# Editing a minibinder against a glycine cleavage system repressor

The target is a glycine cleavage system transcriptional repressor from Gammaproteobacteria, possibly just one domain of it. Its site spans a set of strands, a neighbouring helix and nearby loops.

Target sequence: MNQSLVITAIGADRPGIVNELTEVLLNSGLNVEDSRMSVLGGEFAVMLLVTGNEDAINSVKQQTDKLATSLNLSLLCKETSSHDENQEHSAFTINVEGMDNPGIVHKLARYLSQHSINIVNMHTESKHAPHTGTPIFSVNMQVNIPAEQNIEQIEADFSVLCDEMNMDAEFKPAT

The starting binder has 64 residues, with three helices: SIFIITPEQQSFFLLLLAGLKGKSEKEQNEIGAEMKEEYEKLFPGYSLEVYEEFFPFFKAILRN

Predicted complex (target, then binder):
Amino acid sequence: MNQSLVITAIGADRPGIVNELTEVLLNSGLNVEDSRMSVLGGEFAVMLLVTGNEDAINSVKQQTDKLATSLNLSLLCKETSSHDENQEHSAFTINVEGMDNPGIVHKLARYLSQHSINIVNMHTESKHAPHTGTPIFSVNMQVNIPAEQNIEQIEADFSVLCDEMNMDAEFKPAT
Amino acid sequence: SIFIITPEQQSFFLLLLAGLKGKSEKEQNEIGAEMKEEYEKLFPGYSLEVYEEFFPFFKAILRN
Repeated sequence: MNQSLVITAIGADRPGIVNELTEVLLNSGLNVEDSRMSVLGGEFAVMLLVTGNEDAINSVKQQTDKLATSLNLSLLCKETSSHDENQEHSAFTINVEGMDNPGIVHKLARYLSQHSINIVNMHTESKHAPHTGTPIFSVNMQVNIPAEQNIEQIEADFSVLCDEMNMDAEFKPAT
Repeated sequence: SIFIITPEQQSFFLLLLAGLKGKSEKEQNEIGAEMKEEYEKLFPGYSLEVYEEFFPFFKAILRN
């Protein structure tokens, strides 16, 4: 019986870290089914969906601290239901940039959830306006949107949201 | 305990992490309170325990 685990790994962004982590998981008898990544200006975060038999899953869960130490990562491992649905998705790029404020991530989280938009890759950048030093929120996301969704409405709703947040934004197909 | 983390919840947590980066602990707690409320609204059939594990985990990592 296959079981599923979500592994969240965070640490300093360094060459080969994803390959090292996935090699350990493969050698433990696990398959990596999906990955969602974020690069946060010197930090690296990945959420991996892995599958395997009960023994392989339990073995990795028992070794979380050892694995974290050997890879110099922080790990959080949680069992989850099995993976992806039958839904088709279209890929898009979303860019958002503007003056940082505390309500941005809350509003983006609501928007993404309301439209069933899932982040595949995310890159953020710490910036300050060159003349004023004002903190700038800057994020680039590669996302999947269910093919059934009304893309014109999703883009229109995104435009309204960005206007409300005083953010510059771009929403375009990934092709 | 057993709980489910969906792709939508994964996206939520990536955004939470991005929002906490570069903030003071006070600001992180304020963002965390708002995001906890949003989590409850967005994922009403899912365990709050998932949120309560991720938020302190992110805070601990970002303090260094």

All structures here are predicted, and every binding outcome is computed from them rather than measured. Each mutant is compared with the template, meaning the best design so far. Edited positions always belong to the binder.

## A to V at position 18

Q: What does a branched side chain do here in helix 1?

A: Predicted binding is much weaker. A18 rests against target M122, whereas the mutant cannot be placed reliably. The spot may be too tight for valine, which also suits helices less well.

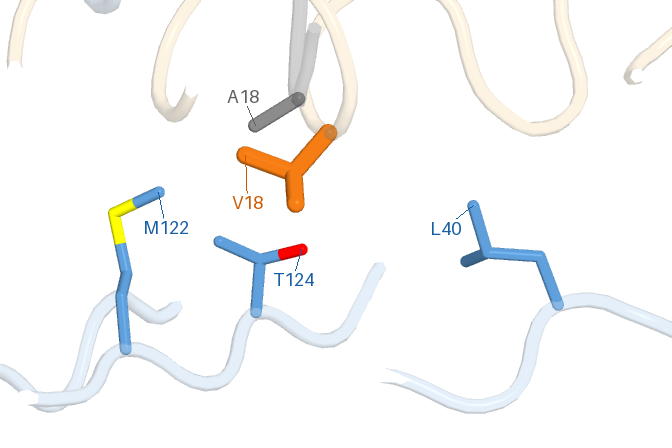
A to V at position 18 near L40, M122 and T124, with the old side chain gray, the new orange and target residues blue. These views use one predicted model apiece and draw its polar contacts as dashes; a bond that most other predictions lack is treated as absent in the text.

## P to R at position 7

Q: How does arginine fare early in helix 1?

A: It makes predicted binding much weaker. P7 touches target N118. R7 instead forms salt bridges with target D34 and E85 but lies against target R36, where repulsion may outweigh those gains.

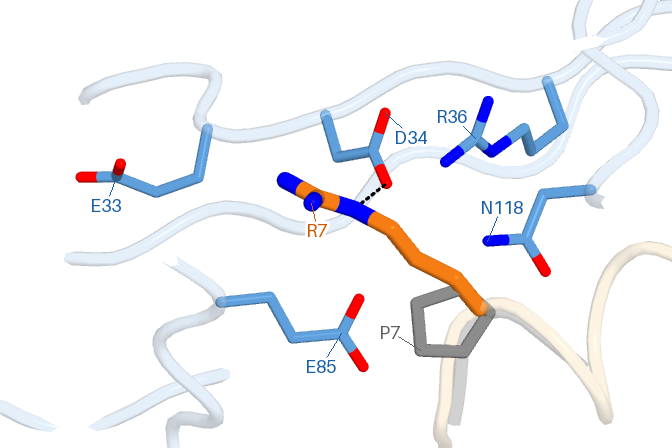
P to R at position 7, with target D34, R36, E85 and N118.

## K to R at position 21, I to F at 31, E to D at 53

Q: What follows from editing a loop, helix 2 and helix 3 together?

A: Predicted binding is far weaker, with no dependable placement. In the template, K21 pairs with target E43, I31 grazes target P102 and V105, and E53 pairs with target K78. Charges are preserved, so shape or reach may matter, but no edit can be singled out.

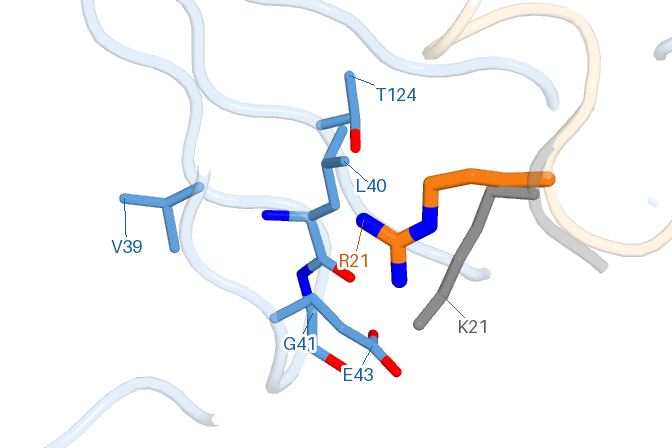
K to R at position 21, overlaid on the earlier pose near target L40 and E43.

## F to N at position 3

Q: What if the N-terminal loop trades a ring for an amide?

A: Much weaker binding is predicted. F3 lies against target K78, while the mutant's position is uncertain. Small, polar asparagine probably cannot replace a ring covering the lysine's hydrocarbon stem.

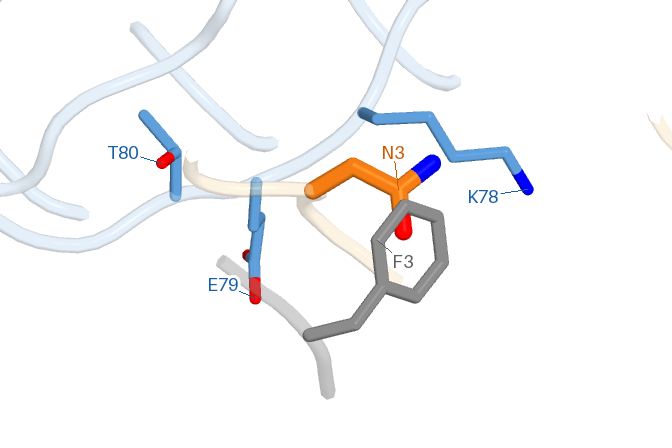
F to N at position 3, overlaid on the earlier pose near target K78, E79 and T80.

## S to Y at position 11, E to R at 38, E to D at 53

Q: How does one edit in each helix play out?

A: Predicted binding weakens greatly, and no trustworthy complex emerges. In the template, S11 hydrogen-bonds to the target's I119 backbone, while E38 and E53 pair with target R110 and K78. Tyrosine could crowd, arginine repel or aspartate fall short; their effects are not separated.

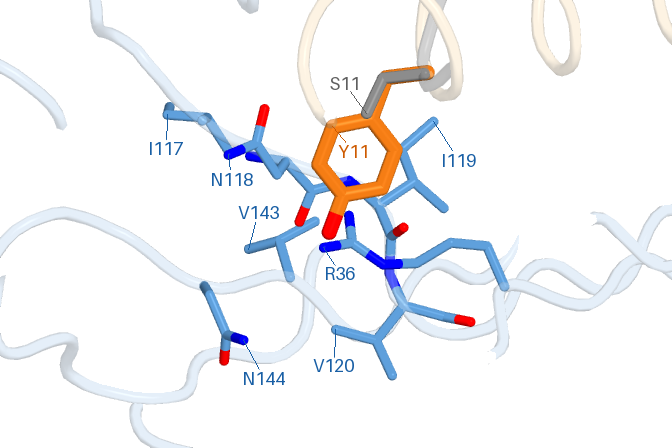
S to Y at position 11, overlaid on the earlier pose near target N118, I119 and V120.

## F to Y at position 54

Q: What does adding a hydroxyl to this helix 3 ring do?

A: Predicted binding is stronger. F54 sits against T8, M47 and L76 on the target's strands. Y54 keeps that fit and hydrogen-bonds to T8, the likely source of the gain. Elsewhere, binder L14 shifts from target I119 toward R36, and binder A18 leaves target M122. This mutant becomes the template.

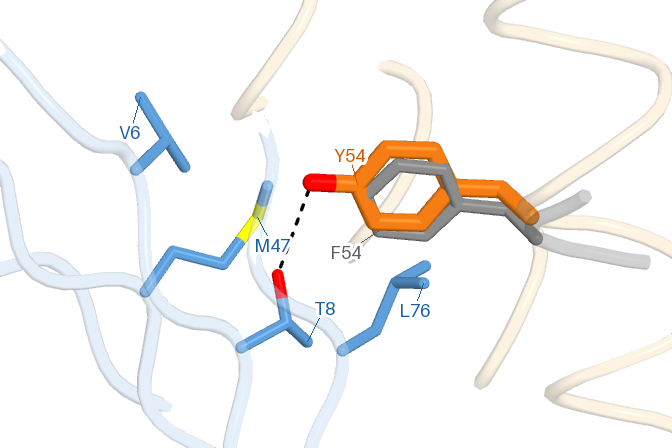
F to Y at position 54, with target V6, T8, M47 and L76.

## I to Q at position 4, F to M at 13, Y to H at 54

Q: What comes of editing the N-terminal loop, helix 1 and helix 3 together?

A: The mutant has far weaker predicted binding and no reliable placement. The template's I4 touches target H83, F13 touches target M47, and Y54 bonds to target T8. Reduced nonpolar surface could be responsible, though the edits cannot be judged individually.

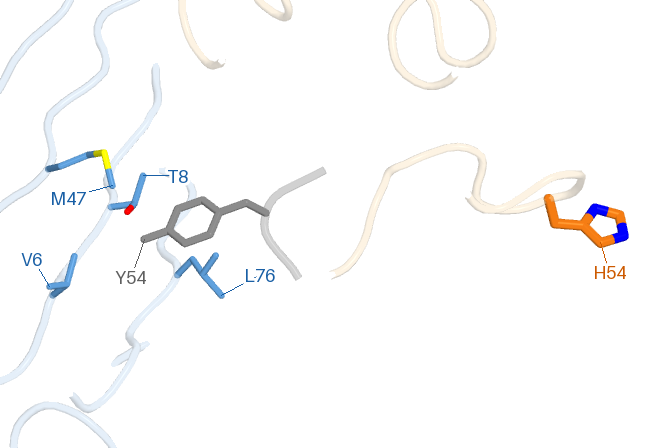
Y to H at position 54, overlaid on the earlier pose near target T8, M47 and L76.

## E to Q at position 8

Q: Does removing this helix 1 charge matter?

A: Predicted binding is about the same, so the template stays. Like E8, Q8 touches target S116 and keeps a backbone hydrogen bond with target N118, though it fits less closely against N118. The charge appears dispensable.

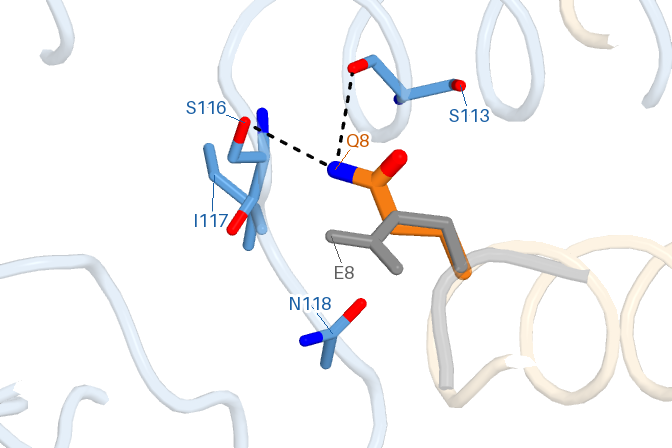
E to Q at position 8, with target S116, I117 and N118.

## I to F at position 5

Q: What does a ring do at this N-terminal loop position?

A: It leaves predicted binding essentially unchanged and is not kept. F5 retains I5's contact with target V6 and backbone bond to T80, while exchanging target K78 for M47. Either hydrophobic residue seems to serve.

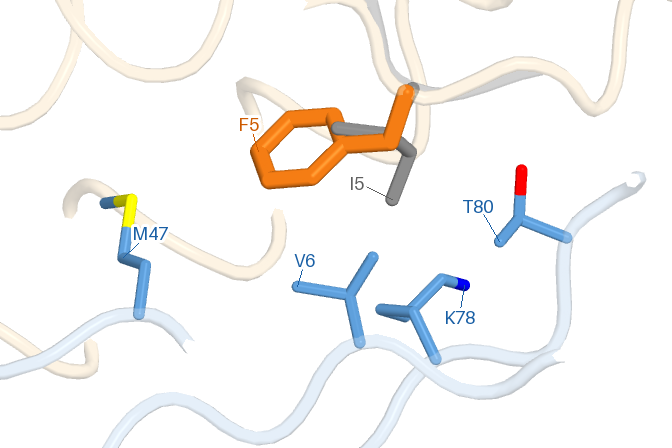
I to F at position 5, with target V6, M47, K78 and T80.

## L to V at position 14

Q: How does a shorter side chain fare midway along helix 1?

A: Predicted binding is much weaker. L14 reaches target R36 and M47, whereas V14 meets target M122 instead. Valine may leave this space underfilled.

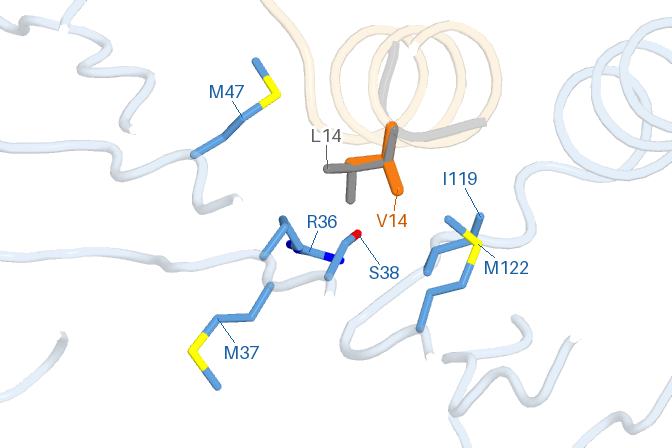
L to V at position 14, with target R36, M47 and M122.

## L to T at position 14

Q: What about a polar residue in the same place?

A: Again, far weaker binding is predicted. T14 also trades target R36 and M47 for M122, and binder K21 loses its salt bridge with target E43. Since nonpolar valine fares similarly, small size is a likelier cause than polarity alone.

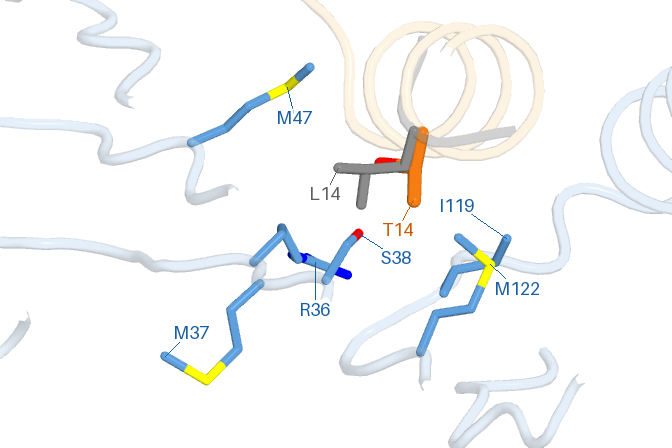
L to T at position 14, with target R36, M47 and M122.

## Y to W at position 54

Q: What does a larger ring do in helix 3?

A: Predicted binding becomes much weaker. W54 keeps target M47 and L76 but loses Y54's contact and hydrogen bond with T8, and the binder's K21 loses its salt bridge too. Phenylalanine lacks that hydrogen bond as well, so tryptophan's bulk probably adds a misfit.

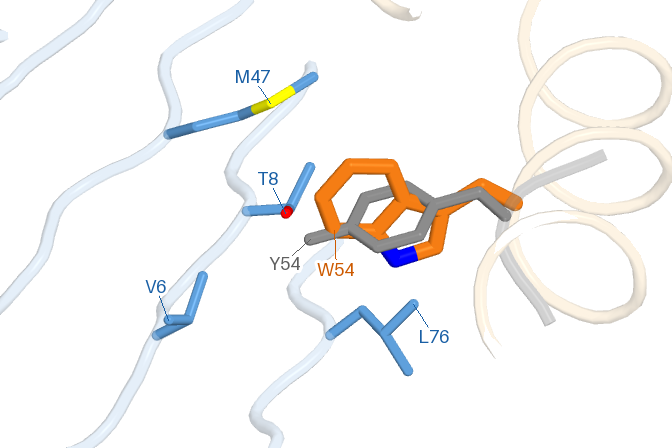
Y to W at position 54, with target T8, M47 and L76.

## E to D at position 38

Q: What happens when this helix 2 acid is shortened?

A: Predicted binding holds about steady, and the template stays. D38 fits less closely against target H106 but preserves E38's hydrogen bond to it and the salt bridge with target R110. The acidic group seems to matter more than its reach.

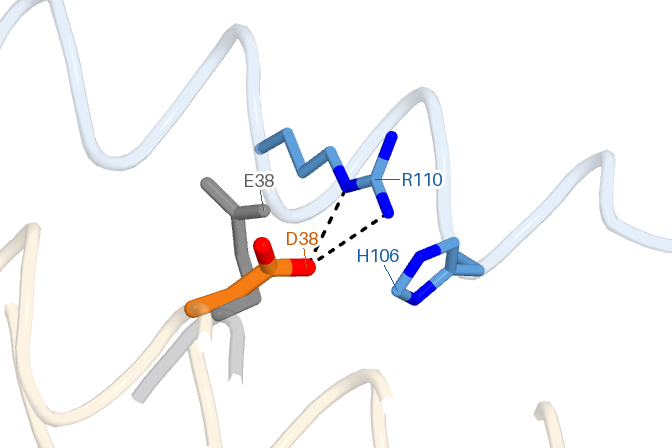
E to D at position 38, with target H106 and R110.

## K to Y at position 23

Q: How does tyrosine fare in the loop after helix 1?

A: Much weaker binding is predicted, with the mutant's placement uncertain. K23 forms a salt bridge with target D100. Uncharged tyrosine cannot, which plausibly explains the drop.

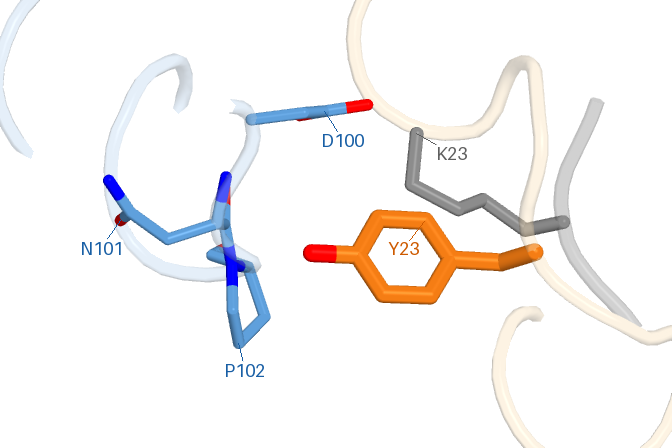
K to Y at position 23, overlaid on the earlier pose near target D100, N101 and P102.

## E to Q at position 8, K to R at 23, I to A at 61

Q: What results from editing helix 1, the following loop and helix 3 together?

A: Predicted binding is stronger, and all three edits enter the template. Q8 adds hydrogen bonds to the target's S116 and I117 backbone and bonds to N118. R23 keeps the salt bridge with target D100 and adds contact with P102. A61 retains target I10 but gives up S74. The new bonds and contact may help, yet Q8 alone made little difference, and no single edit can take the credit.

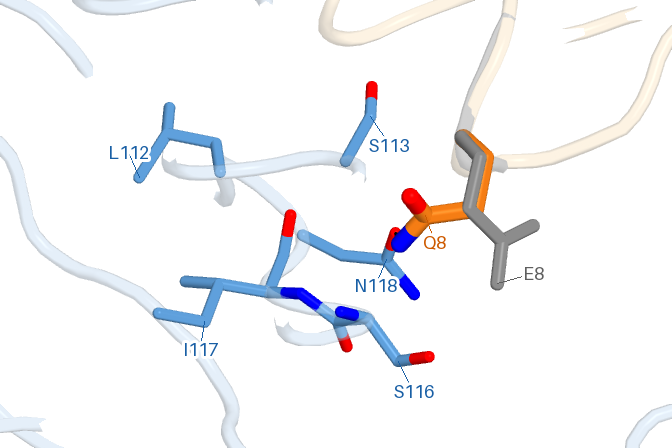
E to Q at position 8, with target S116, I117 and N118.

## Q to D at position 10, F to Y at 12, L to M at 42

Q: What do two edits in helix 1 and one in helix 2 produce?

A: Predicted binding is far weaker, without a credible placement. In the template, Q10 touches target R36 and M47, F12 touches target A109, and L42 touches target R110 and S113. Added charge or polarity may disturb these fits, but the cause remains unresolved.

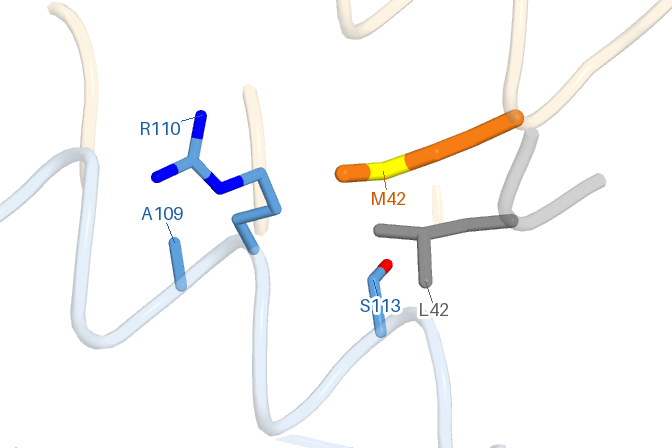
L to M at position 42, with target A109, R110 and S113.

## L to I at position 14

Q: How does leucine's isomer fare in helix 1?

A: Predicted binding barely changes, so L14 stays. I14 leaves target R36 and M47, as valine and threonine do, but reaches both I119 and M122. Although the template now differs, this suggests that hydrophobic volume matters more than particular partners.

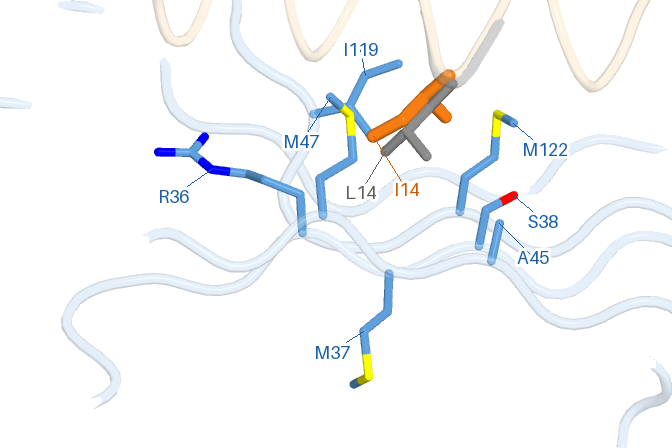
L to I at position 14, with target R36, M47, I119 and M122.

## I to V at position 2

Q: What does trimming a side chain near the N-terminus do?

A: Predicted binding stays much the same, and the edit is not kept. I2 lies against target E79 and T80, while V2 only brushes target S81. These peripheral contacts seem to contribute little.

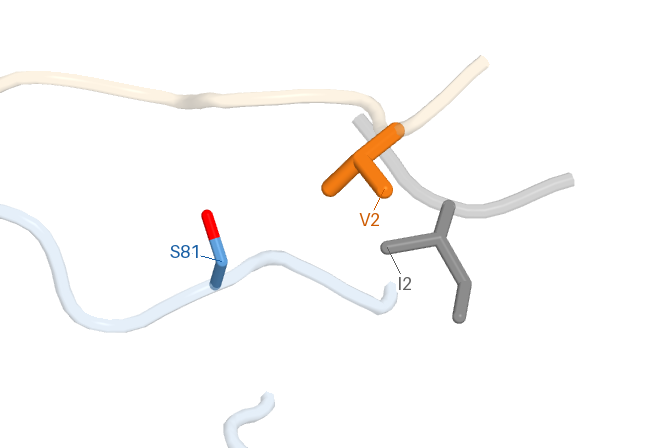
I to V at position 2 near target S81, with the old binder overlaid on the new pose.

## P to R at position 7, revisited

Q: How does arginine in helix 1 fare on the current template?

A: Predicted binding is weaker. P7 now rests on target R36 and E85. R7 pairs with target D34 but again sits near positive R36, and binder Q8 loses its hydrogen bonds to target S116, I117 and N118. Repulsion from R36 would fit both arginine mutants, as would losing proline's rigidity.

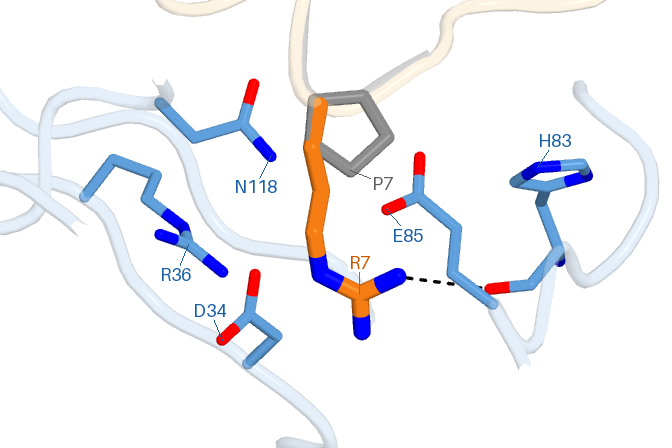
P to R at position 7, with target D34, R36, E85 and N118.

## The resulting design

The best design carries E to Q at position 8, K to R at 23, F to Y at 54 and I to A at 61. Its modelled interface is confident, and its predicted binding is far stronger than the starting binder's.

Final sequence: SIFIITPQQQSFFLLLLAGLKGRSEKEQNEIGAEMKEEYEKLFPGYSLEVYEEYFPFFKAALRN

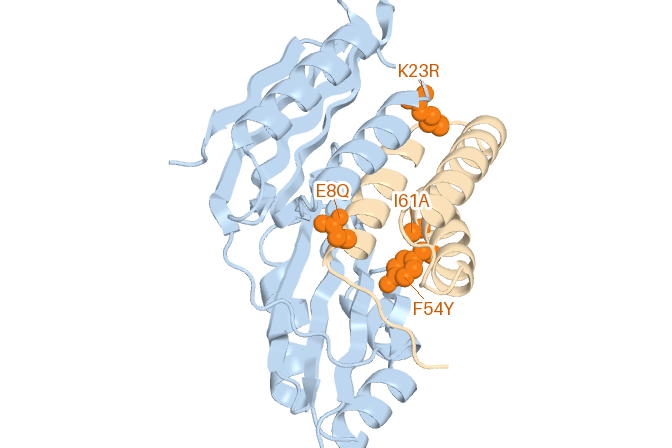
The final complex, target pale blue and binder pale orange, with side chains that differ from the start as orange spheres.

## What this target wants from a binder

The predictions favor a hydrophobic centre with well-matched side chains. On the target's strands, binder position 54 does best as tyrosine, bonding to T8. Position 14 wants leucine or isoleucine, and position 3 favors its ring against target K78. Binder L15 covers the target's helix, and L17 and F57 cover its strands, though these go untested.

Around that centre, the predictions favor complementary charges: lysine or arginine at binder position 23 for target D100, and either acid at 38 for target R110. Binder K21 and E53 also form salt bridges, and S11 and Q8 bond to the target's backbone, but their individual worth is unsettled. Positions 2 and 5 tolerate the hydrophobic swaps tried.

The modelled results argue against asparagine at binder position 3, arginine at 7, valine or threonine at 14, valine at 18, tyrosine at 23 and tryptophan at 54.